Fitting a minibinder to an HTH cro/C1-type protein

How can a small helical protein match a surface where greasy and aromatic side chains lie among charges, hydroxyls and exposed backbone? Covering nonpolar groups releases water, but each polar group buried along with them needs a new partner. This is the problem posed by the target, an HTH cro/C1-type domain-containing protein.

The target sequence: MADDDLDLAIGVRIKELRIARGLTLDELANASAVSRAMISRIERAEASPTASLLSRLCAALGLSLSAFFAEEDEEVSPLARREQQAIWRDPGTGYVRRAVSPPGTESKVDVVEVIFPAGARVIFPPNTASAGMTQHVWLFEGEMEVTHRDLAHRLMPGDCLFMGVGDGHAFHNPGEVSARYSVILDRGRS

The starting minibinder, 65 residues long: MDKYLKKLKEQFKPKEQRFAFMSYYILLENLGDGEKAYKEVIRFVGQGLSIDSVLDIVEDEYLNN

Co-folded model of the target and the binder:
């Protein structure tokens, strides 16, 4: 990893967590199978850890990587106000996704609202990392065509389509106006 | 800065960038191709996953097997 800001953030966070748990460098080294010298360099941002090495350090500290990067004093709220909801724009098509469901909860379901430009198309090839994931696509405005397993489903306002995510699928707005819909994405049971 | 890291930096707020960068690095280390790694991050986000969920999934798939 070659980002100086990321290396600094990692080093600071590792040191904070180690000290908070009352561990010496030697104790963390023993628990993680990472050398004391390497941990010291990482804490001082003098080495960039690989993802595998960082994962071993985090596991020794009792954390997943996502928990490691989460803010410590950040409270999880069951309510996400509209102005707090993150917006992401796809650079390829310009479609806009709003993360409606509150982040950081125990839910394995993500709820998003999508504005999908007229004529746009997005293809999701088969992906084993998405195996077991399902989604509901619920159309509110415009029209959408959703292709899954070589079957095209044309959605009109009010329609809802249930489908698996891992088999590959495509979204297309064949209309002349933007489509507005929700995706309710279920990551399934691990 | 890596070309794809610059693209990710432009698309995510500072709080989210660390999740996006780490997801990219895990994918890069396992796929060996920056374009494929970047497109995979974008694909997950485009599917509707929050960026912290993307990191969880990528870690589970590539580091916790």
């Amino acid at each position: 990893m070659a980002d100086d800001d990321l290396d600094l953030a990692i080093g600071v966070r590792i040191k904070e967590l180690r000290i908070a748990r009352g561990l010496t460098l030697d104790e963390l080294a023993n628990a993680s199978a990472v050398s004391r010298a390497m941990i010291s360099r990482i804490e001082r941002a003098e080495a960039s850890p690989t993802a595998s090495l960082l994962s071993r350090l985090c596991a020794a500290l009792g954390l997943s990587l996502s928990a490691f990067f989460a803010e410590e004093d950040e409270e999880v709220s069951p309510l996400a106000r509209r102005e707090q909801q993150a917006i992401w724009r796809d650079p390829g098509t310009g479609y806009v996704r709003r993360a409606v469901s509150p982040p950081g909860t125990e839910s394995k379901v993500d709820v998003v609202e999508v504005i999908f430009p007229a004529g746009a198309r997005v293809i999701f090839p088969p992906n084993t990392a998405s195996a077991g994931m399902t989604q509901h696509v619920w159309l509110f405005e415009g029209e959408m065509e959703v292709t899954h397993r070589d079957l095209a489903h044309r959605l009109m306002p009010g329609d809802c389509l249930f489908m698996g995510v891992g088999d590959g699928h495509a979204f297309h707005n064949p209309g002349e106006v933007s489509a507005r819909y929700s995706v309710i994405l279920d990551r399934g049971r691990s | 800065m890596d070309k794809y890291l610059k693209k990710l930096k432009e698309q995510f707020k500072p709080k989210e960038q660390r999740f996006a960068f780490m997801s990219y690095y895990i994918l890069l280390e396992n796929l060996g191709d920056g374009e494929k790694a970047y497109k995979e991050v974008i694909r997950f986000v485009g599917q509707g996953l929050s960026i912290d969920s993307v990191l969880d999934i990528v870690e589970d798939e590539y580091l916790n097997n």

Every structure and every effect on binding here comes from computed predictions, not measurement. Each step mutates the binder and is compared with the parent, the best design so far.

The binder's Leu49 sits in a loop against the target's Leu185 and Arg187. What does Leu49 to Glu do to affinity?

Predicted affinity decreases, and the parent stays. The variant cannot be placed reliably on the target, so its contacts are unknown. Burying a carboxylate beside Leu185 probably costs more than any attraction to Arg187 repays.

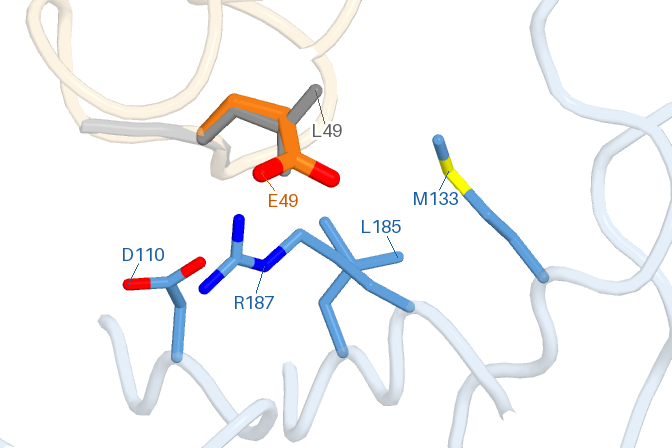
Leu49 to Glu laid onto the parent's pose, with the old side chain gray, the new one orange, and target Asp110, Met133, Leu185 and Arg187 blue. Here and below, any dashes link polar atoms that lie close in one sampled model; only those that persist from model to model count as bonds in the text.

The binder's terminal Met1 just grazes the target's Asp3. Is binding preserved, improved or reduced by Met1 to Leu?

Predicted binding is preserved, and the parent is kept. Leucine finds no lasting partner, and the binder's Tyr25 loses touch with the target's own Met1. This end of the binder seems to contribute little.

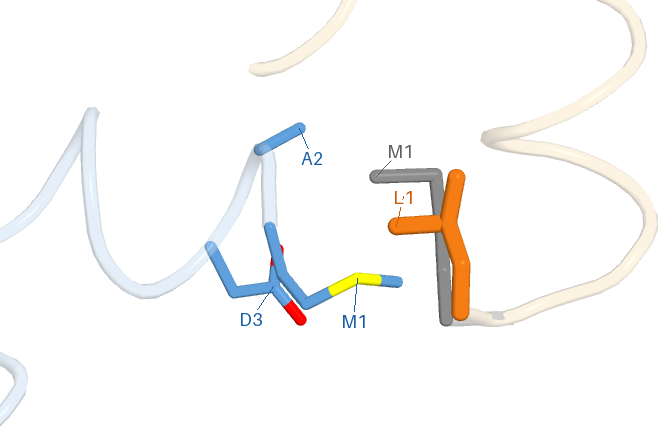
Binder Met1 to Leu, shown with target Met1, Ala2 and Asp3.

Ile57, on the binder's fourth helix, lies against the target's Met133 and Arg187. How does Ile57 to Phe rate?

It is predicted to be beneficial, and the variant becomes the parent. Phenylalanine keeps both partners, and its broad ring probably covers the methionine and the arginine's long side chain more fully. Elsewhere, binder Lys15 gains a salt bridge to target Glu74, and binder Phe44 shifts from target Ala129 to Met133.

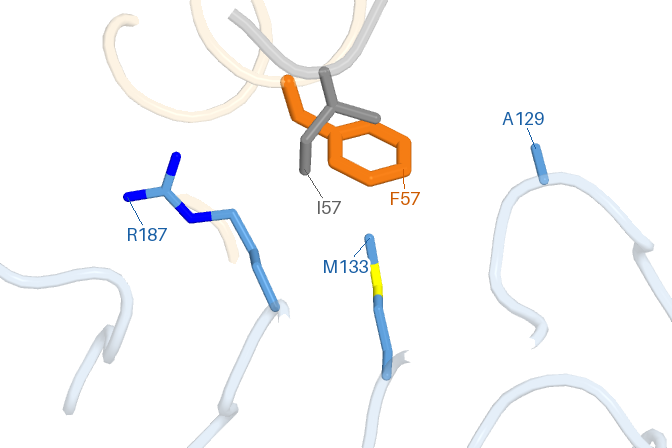
Ile57 to Phe, shown with target Ala129, Met133 and Arg187.

One turn further along, the binder's Glu61 only brushes the target's Ala129. How does Glu61 to Tyr affect affinity?

Modelled affinity increases, and the mutation is carried forward. Tyrosine now rests properly against Ala129. An aromatic face is probably a better neighbor for that methyl group than a carboxylate, which prefers water.

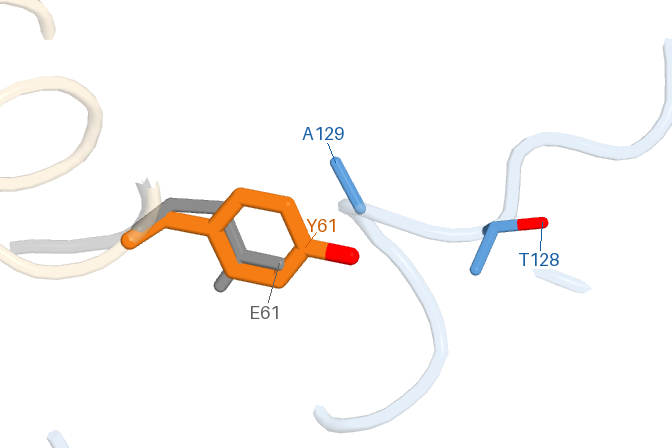
Glu61 to Tyr, shown with target Thr128 and Ala129.

The binder's Phe21, on the second helix, has no regular target partner. Its Phe57 covers target Ala129, Met133 and Arg187, while its Glu59 hydrogen-bonds to target Ser55 and the Leu65 backbone. Is binding preserved, improved or reduced by Phe21 to Ser, Phe57 to Met and Glu59 to Asp together?

Predicted binding is greatly reduced, and none is kept. Met57 only skims the patch the ring covered, and the shorter Asp59 keeps the Ser55 bond but loses the backbone one. Serine could also weaken the binder's own helix. The blame cannot be assigned to any single mutation.

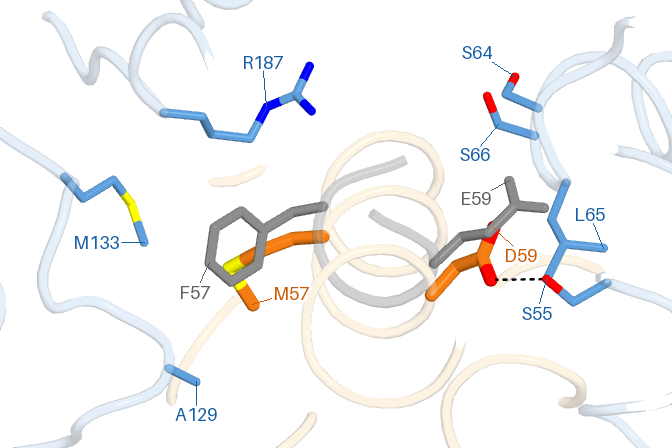
Glu59 to Asp and Phe57 to Met, shown with target residues including Ser55, Leu65, Ala129, Met133 and Arg187.

On the binder's second helix, Tyr25 lightly touches target Asp3, Leu6 and Ala51, and Ile26 leans on that same alanine. On its fourth, Leu55 meets target Leu65 and Ser66. How does the combination of Tyr25 to His, Ile26 to Trp and Leu55 to Trp rate?

It is very harmful in the prediction, and the parent stands. No dependable bound arrangement emerges. The bulky tryptophans may crowd places where the helices approach the target closely, though none of these mutations is tested alone.

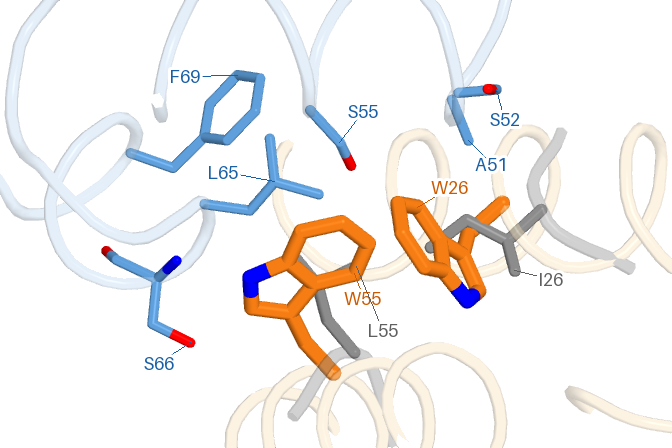
Leu55 to Trp and Ile26 to Trp, shown with target residues including Ala51, Leu65, Ser66 and Phe69.

Phe12, in a binder loop, lies against the target's Trp88. What is the effect of Phe12 to Tyr on affinity?

Computed affinity drops sharply, so the mutation is discarded. The binder's position becomes uncertain, leaving no contacts to explain the loss. The added hydroxyl may be hard to accommodate, either at the interface or within the binder's fold.

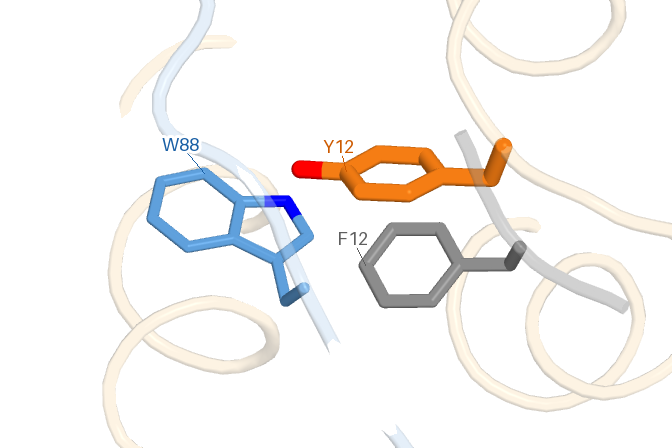
Phe12 to Tyr laid onto the parent's pose, shown with target Trp88.

Leu63, near the end of the binder's fourth helix, touches the target's Ala51 and Ser52. Does Leu63 to Gly preserve, improve or reduce binding?

It greatly reduces predicted binding, and the parent is unchanged. Glycine has no side chain and makes no sustained contact with the target. Its flexibility may also fray the helix.

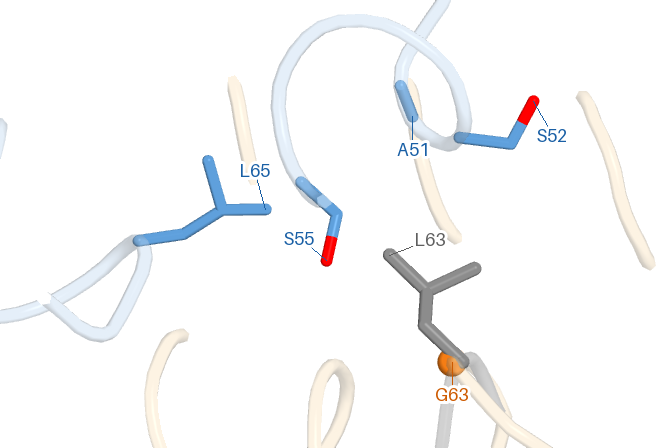
Leu63 to Gly, shown with target Ala51, Ser52, Ser55 and Leu65.

The binder's Tyr61 rests on the target's Ala129. How does Tyr61 to Lys rate?

It is expected to harm binding, so tyrosine stays. Lysine still reaches Ala129, but the binder's Phe57 no longer does. The tyrosine ring may help hold this local arrangement together in a way that flexible, charged lysine and glutamate do not.

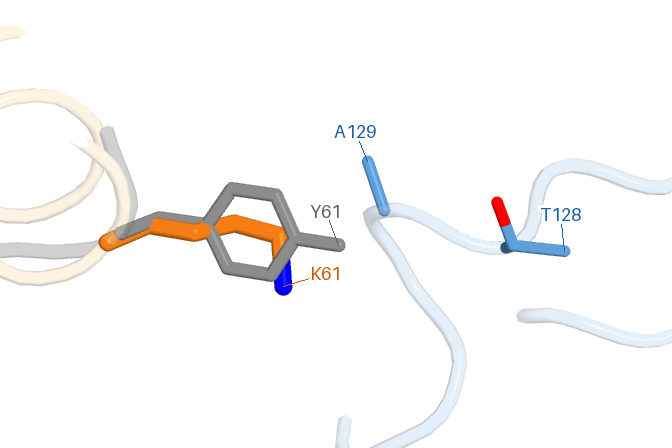
Tyr61 to Lys, shown with target Thr128 and Ala129.

Asp52, early in the binder's fourth helix, touches target Pro103 and hydrogen-bonds to the backbone of target Gly104. What does Asp52 to Arg do to affinity?

Predicted affinity increases, giving a new parent. Arginine stays in contact with Gly104 and also reaches target Ser66, lying against it and forming a hydrogen bond. Binder Leu49 gains contact with target Asp110. Length and a polar tip probably let arginine bridge these separate stretches of the target.

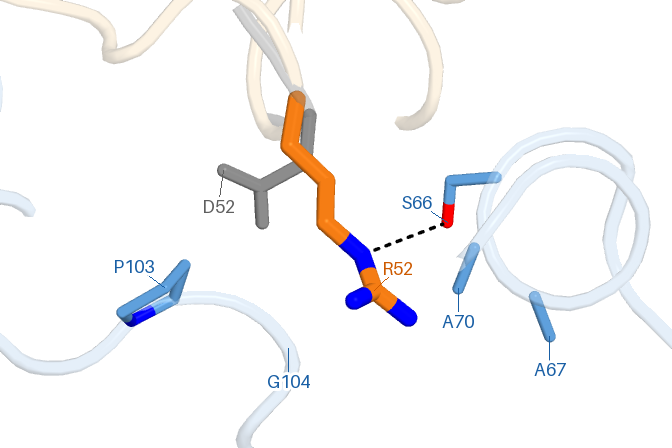
Asp52 to Arg, shown with target Ser66, Ala67, Ala70, Pro103 and Gly104.

In this parent, Phe12 meets target Trp88, Ile26 meets target Ala51, and Leu63 meets target Ser52. Is binding preserved, improved or reduced following Phe12 to Met, Ile26 to Val and Leu63 to Tyr?

Modelled binding improves, and all three are carried forward. Tyr63 spreads across target Ala51, Ser52 and Ser55 and hydrogen-bonds to the Ser52 backbone, while binder Glu29 also gains a bond to that serine. Val26 keeps its hold on Ala51, and Met12 lets go of the target.

The tyrosine is a plausible source of the gain, but its effect is not isolated. Since this design manages without position 12 touching Trp88, losing that contact is unlikely by itself to explain the earlier result with Tyr12.

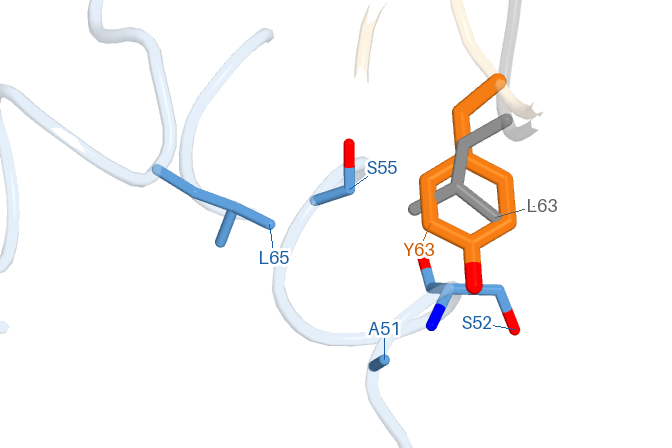
Leu63 to Tyr, shown with target Ala51, Ser52, Ser55 and Leu65.

The binder's Arg52 now hydrogen-bonds to target Ser66 and lies along target Pro103 and Gly104. How does Arg52 to Tyr rate?

It is predicted to be harmful, and arginine is retained. Tyrosine keeps only the Pro103 contact, and binder Leu49 parts from target Asp110. Like the short aspartate, the rigid ring appears unable to make the bridge to Ser66.

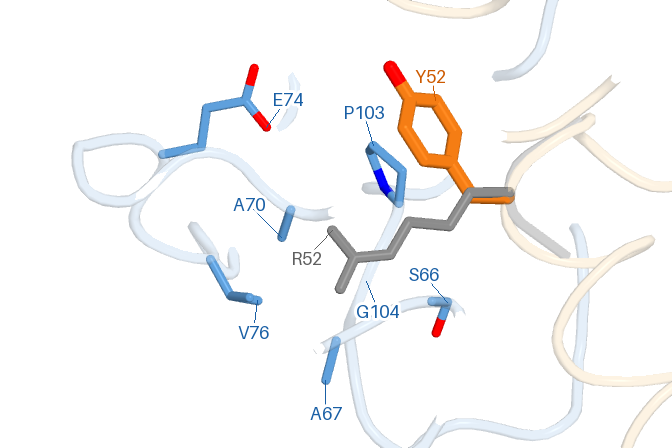
Arg52 to Tyr, shown with target residues including Ser66, Glu74, Pro103 and Gly104.

Glu16, on the binder's second helix, makes glancing contact with the target's Ala86. How does Glu16 to Asp affect affinity?

There is no discernible effect on computed affinity, and the parent stays. Aspartate has the same charge and the same faint contact, so side-chain length probably matters little at this edge of the interface.

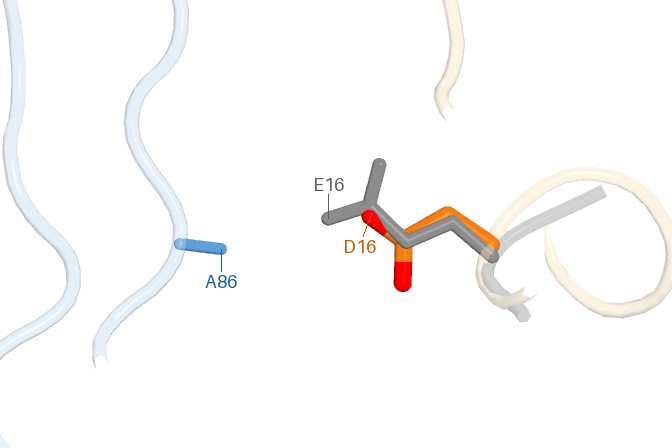
Glu16 to Asp, shown with target Ala86.

Arg43, on the binder's third helix, runs along target Phe124, Pro125 and Asn127 and hydrogen-bonds to the Pro125 backbone. Does Arg43 to Val preserve, improve or reduce binding?

Predicted binding is preserved, and the mutation is not adopted. Valine loses the hydrogen bond and merely grazes Phe124 and Asn127. The contacts do not explain this tolerance, though arginine's interactions may only just repay the cost of immobilizing it and stripping away its water.

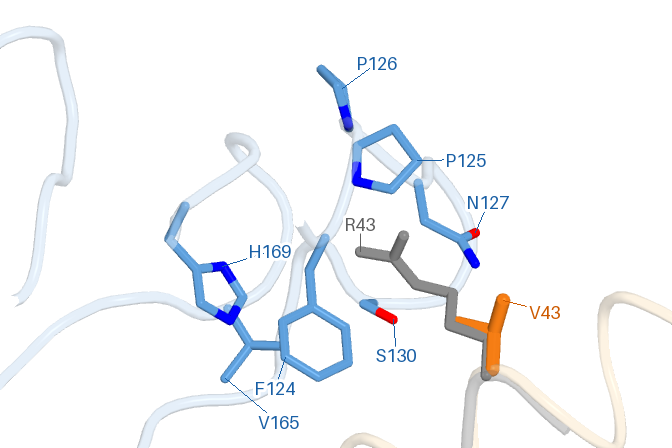
Arg43 to Val, shown with target residues including Phe124, Pro125 and Asn127.

On the same helix, Gln47 sits against the target's Phe124 and Val165. How does Gln47 to Tyr rate?

It is most likely neutral according to the prediction, so glutamine remains. Tyrosine keeps those partners, adds target Met133 and Leu185, and hydrogen-bonds to target Ser130. Binder Arg43, however, loses contact with Phe124, so the ring may partly be trading one interaction for another.

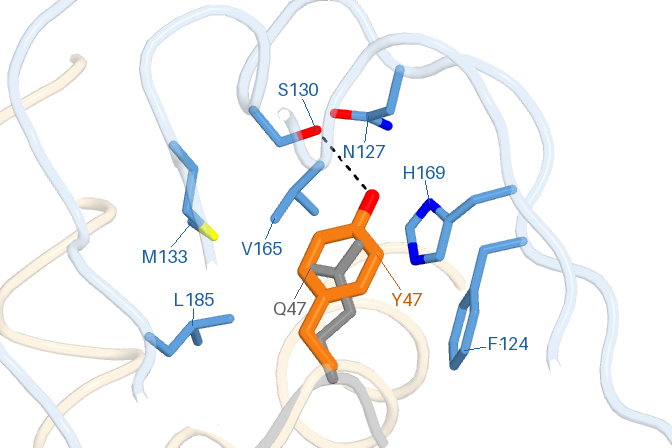
Gln47 to Tyr, shown with target residues including Phe124, Ser130, Met133, Val165 and Leu185.

Val45, also on the binder's third helix, leans on the target's Trp88. What effect does Val45 to Leu have on affinity?

Expected affinity is about the same, and the parent is kept. Leucine meets Trp88 too, suggesting that either aliphatic side chain suits the indole ring. Binder Gln11 regains a hydrogen bond to Trp88, while binder Arg18 loses its salt bridge to target Glu74 and its bond to the target's Phe69 backbone, changes that may offset each other.

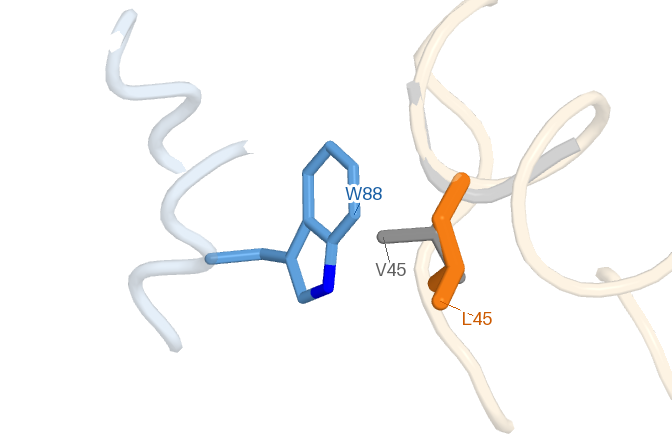
Val45 to Leu, shown with target Trp88.

Which design ranks best overall? It is the one combining Phe12 to Met, Ile26 to Val, Asp52 to Arg, Ile57 to Phe, Glu61 to Tyr and Leu63 to Tyr. Its predicted binding is far better than that of the start, and its interface is modelled with confidence.

Its sequence: MDKYLKKLKEQMKPKEQRFAFMSYYVLLENLGDGEKAYKEVIRFVGQGLSIRSVLDFVEDYYYNN

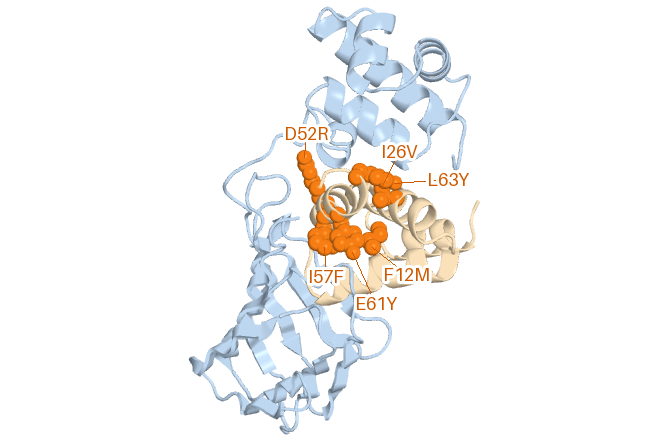
The whole final complex, with the target pale blue, the binder pale orange, and side chains that differ from the start as orange spheres.

What does this target want from a binder? The predictions favor a well-fitted fourth helix, with aromatic rings at positions 57 and 61 over the target's Ala129, Met133 and Arg187 patch, and arginine at 52 spanning target Ser66 and Gly104. They favor a substantial side chain at 63 against target Ala51 and Ser52, and nonpolar leucine at 49 beside target Leu185. The best design also keeps Leu55 and Glu59 against target Leu65, and Phe19 and Met22 against target Phe69, though none of these is tested alone.

Binder positions 1, 16, 43, 45 and 47 tolerate the substitutions tried, so extra contacts do not guarantee better predicted binding. The predictions disfavor glutamate at 49, glutamate or lysine at 61, aspartate or tyrosine at 52, tyrosine at 12 and glycine at 63. On the weaker evidence of combined mutations, they also argue against tryptophans at 26 and 55, and against giving up the ring at 57 while shortening the acid at 59.